Minibinder design against a DUF2384 domain-containing protein

The binder covers a mostly helical surface near the C-terminus of a DUF2384 domain-containing protein from Pseudomonadaceae, where aromatic and aliphatic side chains lie among a few charged ones.

Target sequence: MQISKGGSMLELSSEQVAQLDAVRRDESIERLLLEVRAQDPNWFARHGLTGGTSYLAGYRRHAEGFGLTDPQVIEDFMRYGLMFPDFHRDDAFVSWMKRPVADSPEQRFKDYQSVMKFVWKLKNTTWN

Starting binder: MKNLSKEEKALILEKAFQIFLKIKGIKDPETKKELKKVYASYVKKFFGFDLDKEVEKAIKEIKK

Predicted structure:
């Protein structure tokens, strides 16, 4: 049962307290939410604090599901979820990450990022 | 510079990928094949066409 505090400007609803606690428990998510609020305010307005936190937490779980354990690489994966919604569901990405090779999942994700950065650069410089 | 056809863009993008592979030192055929799928997926997303299909069209036109 949630407990709601009285109506001062300094007191938050039980929902607002839960939202803040979720953000406090994940410094990486808090950092990314601040980034997106600064760089794409419309995205932040559409998703809100609760929606944005859930969105990023979902991408953290996806990253872990692909075997990523390095915190910085997981954060980069989550950032890609902001920039490229649903990239993790692309059949080519999934096939690439699940290859039975000796290298690490982190190296496979970094190589994927190199290809994506290359195509992005081509799109933005070659045909303008 | 913006007058390139879809087929011409596809040929340029195909060559660019081969150069990318050489610069990265990627030689394993299976790795190249799988990375090409990733590249083609992004070509579809950013440029709006099927890379392999348009390259095939371009090659057929050259051979006419």
């Amino acid at each position: 049962m949630q407990i709601s505090k009285g109506g001062s400007m300094l007191e938050l609803s039980s929902e607002q307290v839960a939202q803040l606690d979720a953000v406090r428990r994940d410094e990486s998510i808090e950092r990314l939410l601040l980034e997106v609020r600064a760089q794409d305010p419309n995205w932040f307005a559409r998703h809100g604090l609760t929606g944005g936190t859930s969105y990023l937490a979902g991408y953290r779980r996806h990253a872990e599901g692909f075997g990523l354990t390095d915190p910085q690489v997981i954060e980069d994966f989550m950032r890609y979820g902001l920039m490229f919604p649903d990239f993790h569901r692309d059949d080519a990405f999934v096939s690439w990450m699940k290859r039975p090779v000796a290298d690490s999942p982190e190296q496979r994700f970094k190589d994927y990022q190199s290809v994506m950065k290359f195509v992005w650069k081509l799109k933005n410089t070659t045909w303008n | 510079m913006k007058n390139l056809s879809k087929e011409e863009k596809a040929l340029i993008l195909e060559k660019a990928f081969q150069i990318f592979l050489k610069i990265k030192g990627i030689k394993d055929p299976e790795t190249k094949k799988e990375l090409k799928k990733v590249y083609a997926s992004y070509v579809k997303k950013f440029f709006g066409f099927d890379l392999d299909k348009e390259v095939e069209k371009a090659i057929k036109e050259i051979k006419k």

The binder has 64 residues and meets the target mainly through two helices. All mutations are in the binder, and residues numbered 80 or above belong to the target. Every structure and binding effect here is computed, not measured.

The first variant has serine in place of Glu34 and histidine in place of Phe46, both in helix 2. Glu34 touches the target's Ser95, Trp96 and Arg99, while Phe46 sits among Phe84, Met116, Val119, Trp120 and Lys123. Predicted affinity appears far lower than that of the starting design. No reliable complex emerges, perhaps because histidine is too polar for that hydrophobic pocket, though serine may contribute.

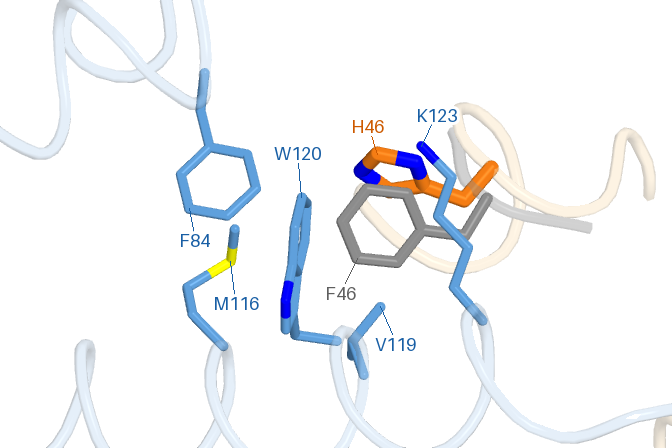
Histidine (orange) in place of Phe46 (gray), with target Phe84, Met116, Val119, Trp120 and Lys123 (blue). Only one of the repeated predictions is pictured each time, with dashes for its possible hydrogen bonds; some don't hold up in repeat predictions, and the text doesn't count them.

Next come aspartate in place of Phe46 and tyrosine in place of Phe47, whose ring lies against Leu122, Lys123 and Trp127. Once these are made, the binder is predicted to hold far more loosely. Its placement is uncertain, and burying a charge in the pocket around position 46 is a likely cost.

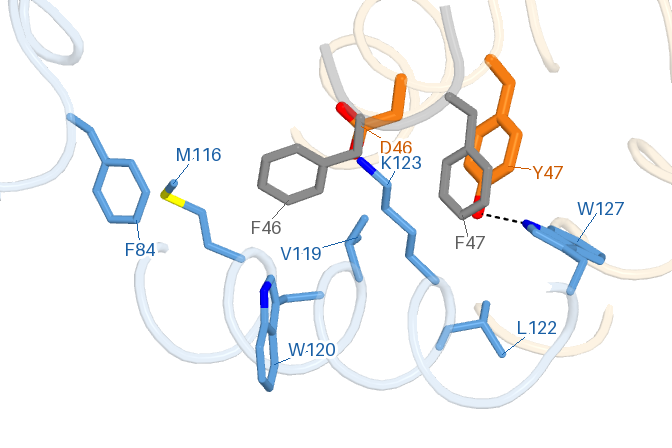
Aspartate and tyrosine in place of Phe46 and Phe47, with target Phe84, Trp120, Leu122 and Lys123.

Aspartate in place of Phe46 is then paired with histidine in place of Phe20, which reaches from helix 1 to Ser114, Val115 and Phe118. Compared with the starting design, this variant shows a large loss of predicted affinity. It finds no dependable binding position, plausibly because both mutations put polar groups against nonpolar surface.

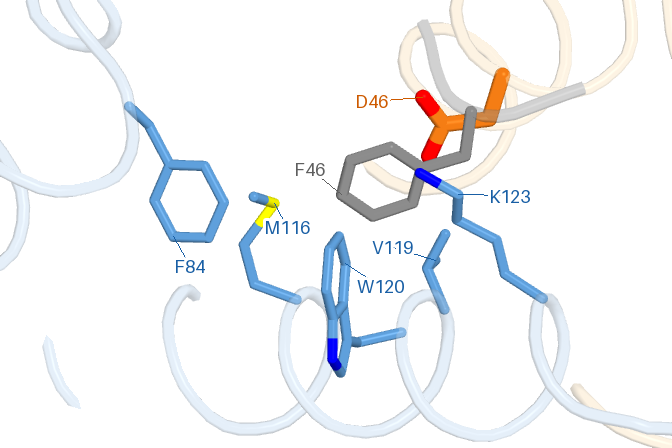
Aspartate in place of Phe46, with target Phe84, Met116, Val119 and Trp120.

Another variant has aspartate in place of Lys2, a loop residue without lasting target contact, and proline in place of Ile12, which meets Trp127 from helix 1. Through these mutations, computed affinity rises greatly, and this becomes the best design so far. Pro12 still meets Trp127, the binder's Tyr39 gains Leu122, and its Lys9 leaves Trp127. These contacts do not explain so large a gain, although proline may reshape the early part of the helix.

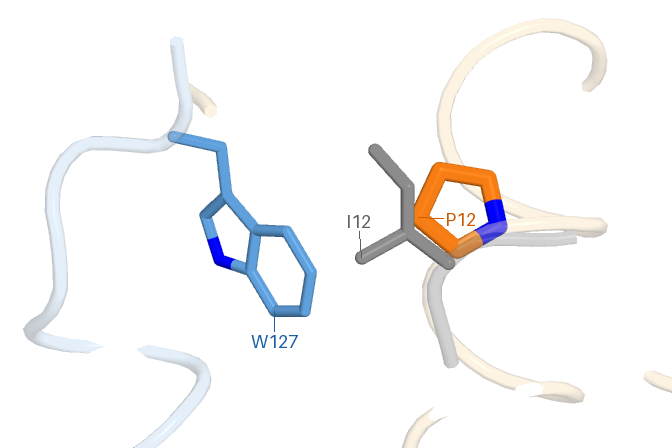
Proline in place of Ile12, with target Trp127.

On that new base come leucine in place of Pro12, beside Trp127, and tyrosine in place of Phe47, now against Val119, Leu122 and Lys123. With these, predicted affinity falls steeply. Leu12 loses steady contact, while Tyr47 trades some packing for hydrogen bonds to the backbone of Leu122 and Lys123. Either that trade or the loss of proline could be responsible.

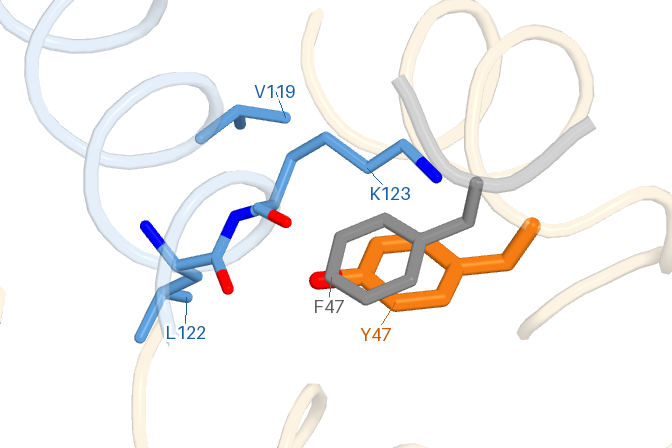
Tyrosine in place of Phe47, with target Val119, Leu122 and Lys123.

Helix 2 next takes methionine in place of Val38, which nestles among Ala92, Trp96, Tyr112 and Val115, and arginine in place of Lys45, which forms a salt bridge with Asp90. Modelled affinity looks far lower than that of the best design so far. Met38 misses Val115, and Arg45 leaves Asp90, contacting Phe84 and the Pro85 backbone. Both poorer fit and the broken charge pair may matter.

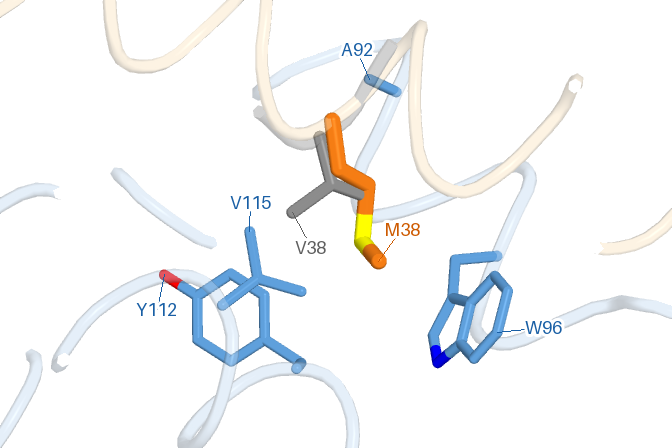
Methionine in place of Val38, with target Ala92, Trp96, Tyr112 and Val115.

Histidine in place of Met1, which grazes Thr126, accompanies alanine in place of the pocket-filling Phe46. Once both are introduced, the binder is expected to bind much more weakly. His1 remains peripheral, and Ala46 keeps a backbone hydrogen bond to Lys123 but none of the ring's packing. The emptied pocket is the likelier cause.

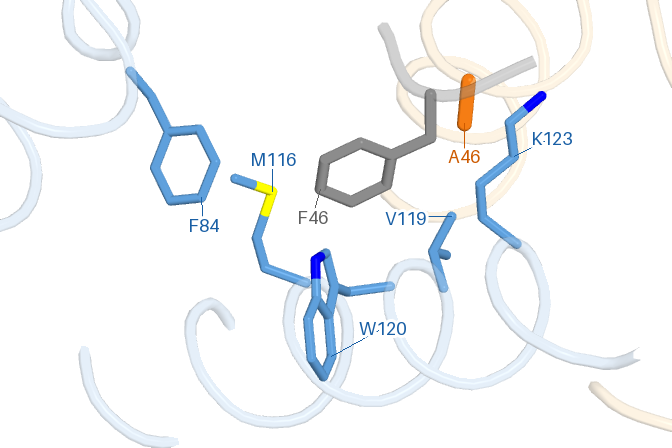
Alanine in place of Phe46, with target Phe84, Met116, Trp120 and Lys123.

The next variant has histidine in place of Tyr39 and asparagine in place of Tyr42, midway along helix 2. Tyr39 covers Val115, Phe118, Val119 and Leu122, while Tyr42 touches Phe84, Met116 and Val119 and hydrogen-bonds to Tyr112. Against the best design so far, it shows a large predicted loss of affinity. No convincing complex forms, suggesting that smaller, more polar side chains cover this hydrophobic stretch poorly.

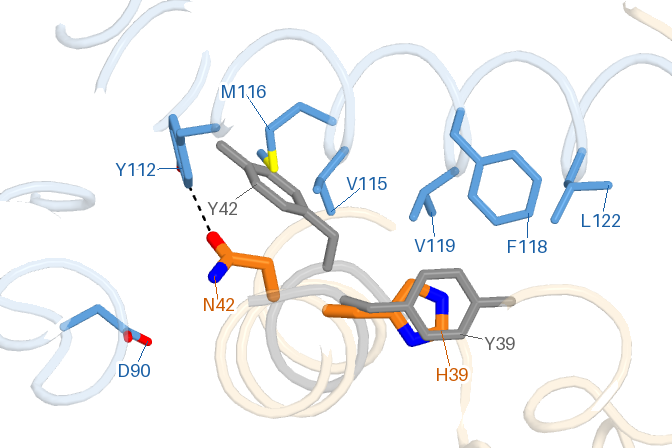
Histidine and asparagine in place of Tyr39 and Tyr42, with target Tyr112, Val115, Phe118 and Val119.

Valine in place of Lys37, which skims Ala92 and Ser95, comes with phenylalanine in place of Val38, beside Trp96 and Tyr112. Through this pair, computed affinity drops sharply. The binder cannot be placed reliably, possibly because a ring overfills the space that valine occupies.

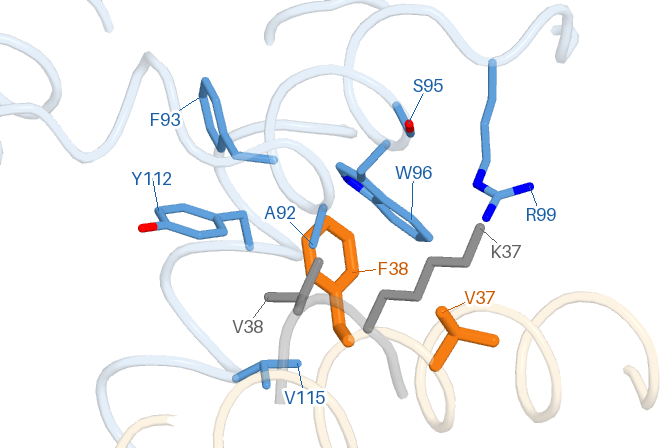
Valine and phenylalanine in place of Lys37 and Val38, with target Ala92, Ser95, Trp96 and Tyr112.

Alanine in place of the peripheral Lys37 is combined with phenylalanine in place of Tyr42, removing the hydroxyl that bonds to Tyr112. With these, predicted affinity rises, and both are carried forward in the best design so far. Phe42 keeps the ring's packing and adds Val115, while Ala37 only brushes Ala92. The binder's Glu34 exchanges its Ser95 hydrogen bond for a salt bridge with Arg99, and its Ser41 releases Asp90. A wholly nonpolar ring may suit this site better, but neither mutation is tested alone.

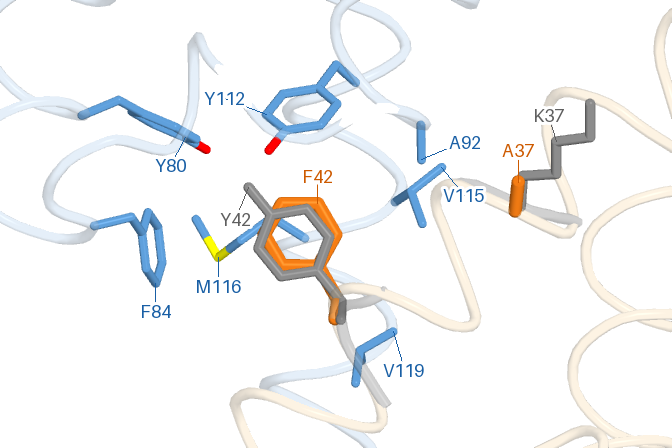
Alanine and phenylalanine in place of Lys37 and Tyr42, with target Phe84, Ala92, Tyr112 and Val115.

Helix 1 then receives alanine in place of Phe20, which covers Ser114, Val115 and Phe118, and arginine in place of Lys24, which just reaches Ser114. Predicted affinity appears much lower than that of the best design so far. Ala20 retains only Val115, and neighboring contacts rearrange. Arg24 gains a salt bridge with Asp111, which presumably cannot repay the missing ring.

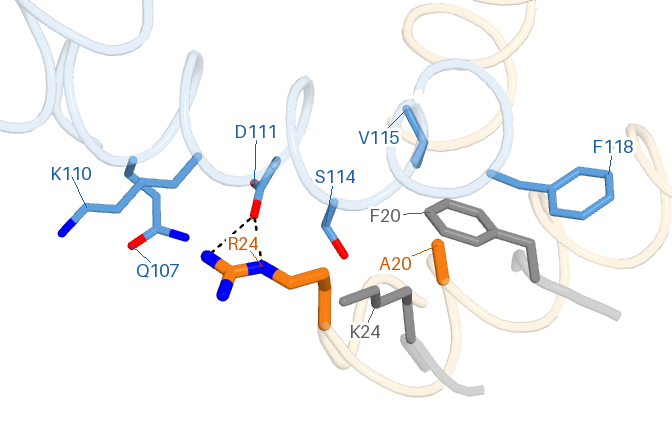
Alanine and arginine in place of Phe20 and Lys24, with target Asp111, Ser114, Val115 and Phe118.

Isoleucine in place of Met1, now resting on Trp127, joins leucine in place of that same Phe20. Once these are in, the binder is predicted to bind about as before, and neither is kept. Ile1 makes no lasting contact, but Leu20 holds Val115 and Phe118, suggesting that hydrophobic bulk matters more here than aromaticity.

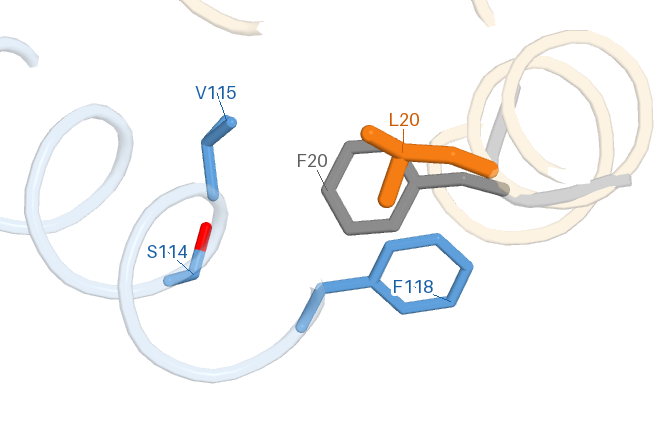
Leucine in place of Phe20, with target Ser114, Val115 and Phe118.

Another variant puts glutamine in place of both Lys24, near Ser114, and Lys45, which lies on Phe84 and pairs with Asp90. Relative to the best design so far, it shows a large loss of computed affinity. Its binding geometry is unresolved. Losing the charge opposite Asp90 is a plausible cause, since Lys24 has so little contact.

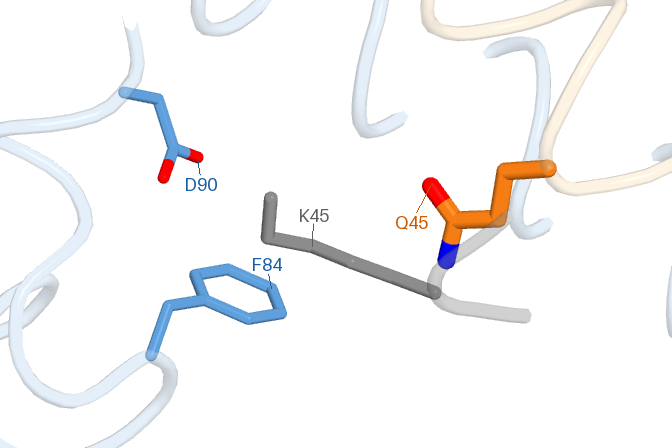
Glutamine in place of Lys45, overlaid on the earlier design's pose, with target Phe84 and Asp90.

Alanine next stands in place of both Tyr39 and Phe42, whose rings span the target helix from Tyr112 to Leu122. Through these mutations, predicted affinity falls a long way. The binder shifts, with Ala39 only grazing Val115 and Val119, Ala42 keeping just Met116, and Phe46 losing Met116 and Val119. Together, the two rings probably seat helix 2.

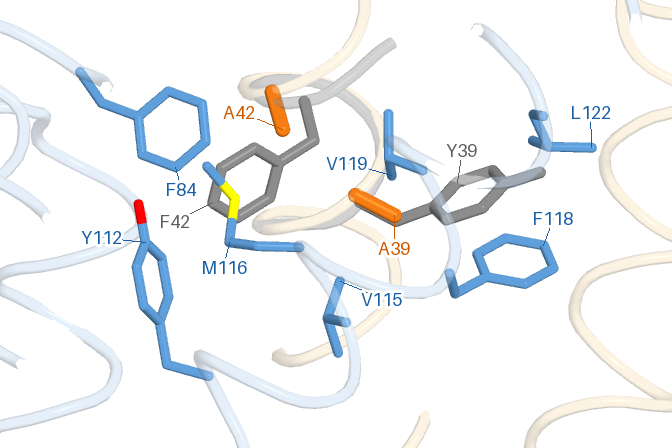
Alanine in place of Tyr39 and Phe42, with target Tyr112, Val115, Met116, Val119 and Leu122.

Proline is then put in place of both Asp2, which brushes Trp127, and Leu13, which leans on Leu122. With these, expected affinity falls heavily. Neither proline makes steady contact. Losing leucine's packing, or distorting helix 1 with a second consecutive proline, could account for it.

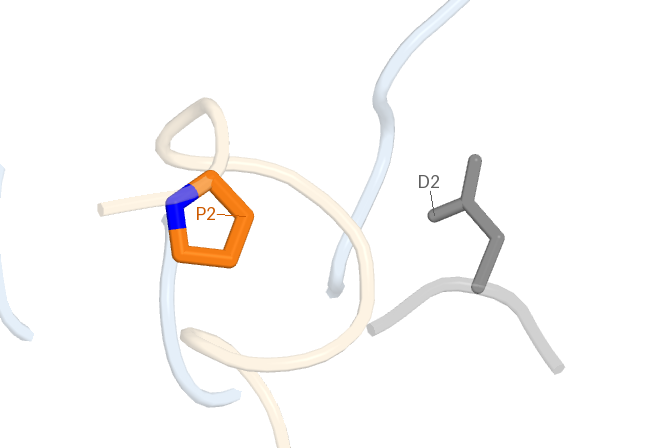
Proline in place of Asp2, with the old binder overlaid on the new pose and no target residue near enough to draw.

Alanine in place of Phe20, over Val115 and Phe118, is now paired with tryptophan in place of Glu34, which contacts Trp96 and Arg99. Modelled affinity seems far below that of the best design so far. Trp34 lies along Ser95, Trp96 and Arg99, Ala20 keeps only Val115, and the binder shifts. Surrounding contacts rearrange as in the earlier Ala20 variant, pointing to the missing phenyl ring.

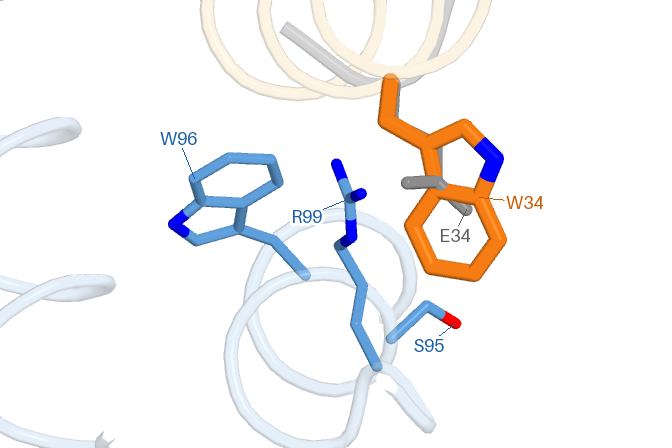
Tryptophan in place of Glu34, with target Ser95, Trp96 and Arg99.

Valine goes in place of both Leu35, which touches Trp96 and Val115, and Phe47, which touches Val119, Leu122 and Lys123. Once so altered, the binder is predicted to attach far more loosely. No trustworthy complex results. Valine's shorter reach and weaker helix preference could hurt at either position.

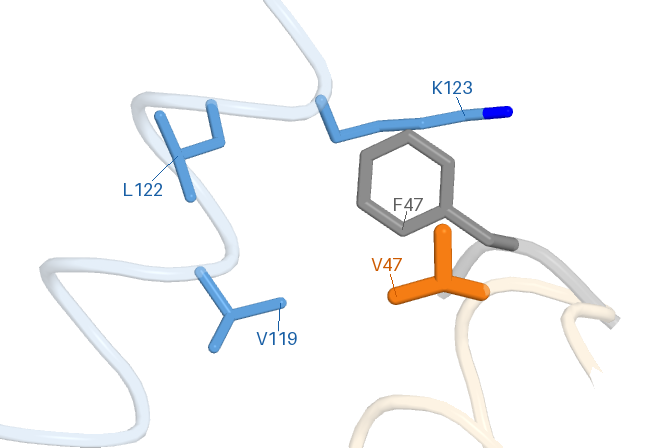
Valine in place of Phe47, overlaid on the earlier design's pose, with target Val119, Leu122 and Lys123.

Phenylalanine is tried in place of both Glu34, the partner of Arg99, and Tyr39, over Val115, Phe118, Val119 and Leu122. Compared with the best design so far, the variant shows essentially no change in predicted affinity and is not kept. Phe39 preserves those contacts, and Phe34 rests on Ser95, Trp96 and Arg99. The hydroxyl seems dispensable, and packing may substitute for the salt bridge.

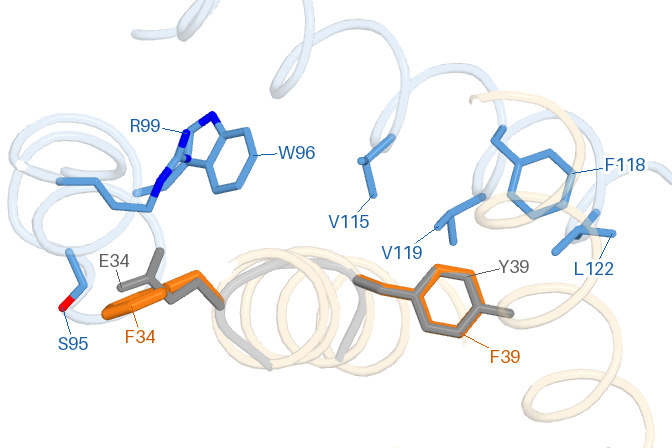
Phenylalanine in place of Glu34 and Tyr39, with target Trp96, Arg99, Phe118 and Val119.

Tyrosine in place of Ala16, which faces Phe118 and Leu122 from helix 1, comes with methionine in place of Leu35, against Trp96 and Val115. With these, computed affinity stays about where it was, and neither is retained. Both keep the same partners, suggesting room for different side chains but little to gain.

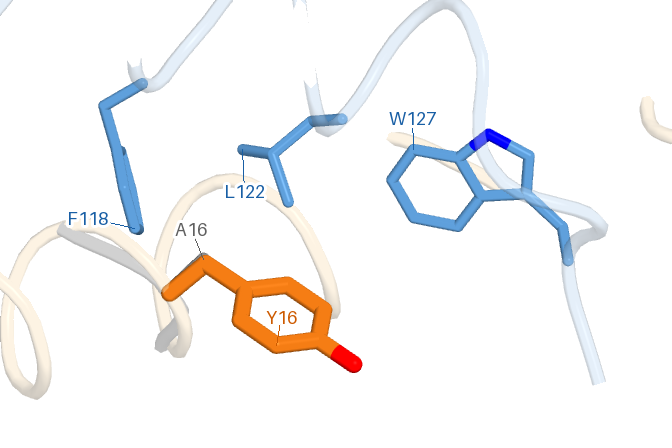
Tyrosine in place of Ala16, with target Phe118, Leu122 and Trp127.

The best design overall has aspartate in place of Lys2, proline in place of Ile12, alanine in place of Lys37 and phenylalanine in place of Tyr42. It is predicted to bind far better than the starting design, through a confidently modelled interface.

Final binder: MDNLSKEEKALPLEKAFQIFLKIKGIKDPETKKELKAVYASFVKKFFGFDLDKEVEKAIKEIKK

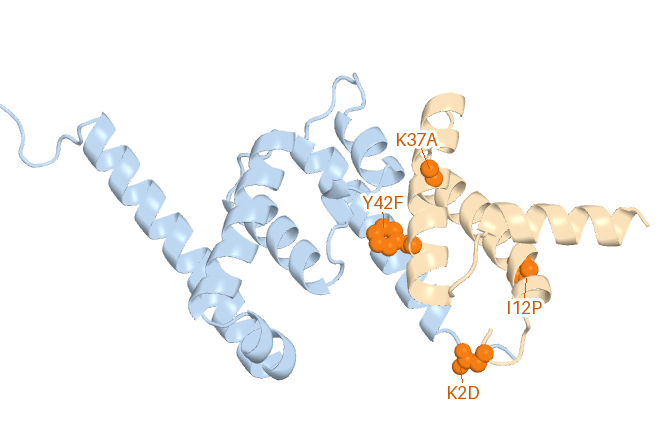
The final complex, with the target pale blue, the binder pale orange and the mutated side chains as orange spheres.

The predictions favor a continuous hydrophobic face against the target helix from Tyr112 to Lys123, extending to Phe84 and Trp96. The binder's helix 2 supplies most of it, with tyrosine or phenylalanine at 39, phenylalanine at 42, 46 and 47, compact valine at 38, and leucine or methionine at 35. Lysine at 45 is favored opposite the target's Asp90. Helix 1 does best with phenylalanine or leucine at 20, leucine at 13, and proline at 12 alongside aspartate at loop position 2, while positions 16 and 34 appear more tolerant. Because mutations come in pairs, these individual preferences remain inferences. The predictions argue against small or polar replacements for the interface rings, extra bulk at 38, a further proline at 13, and giving up hydrophobic packing for new polar contacts at the edge.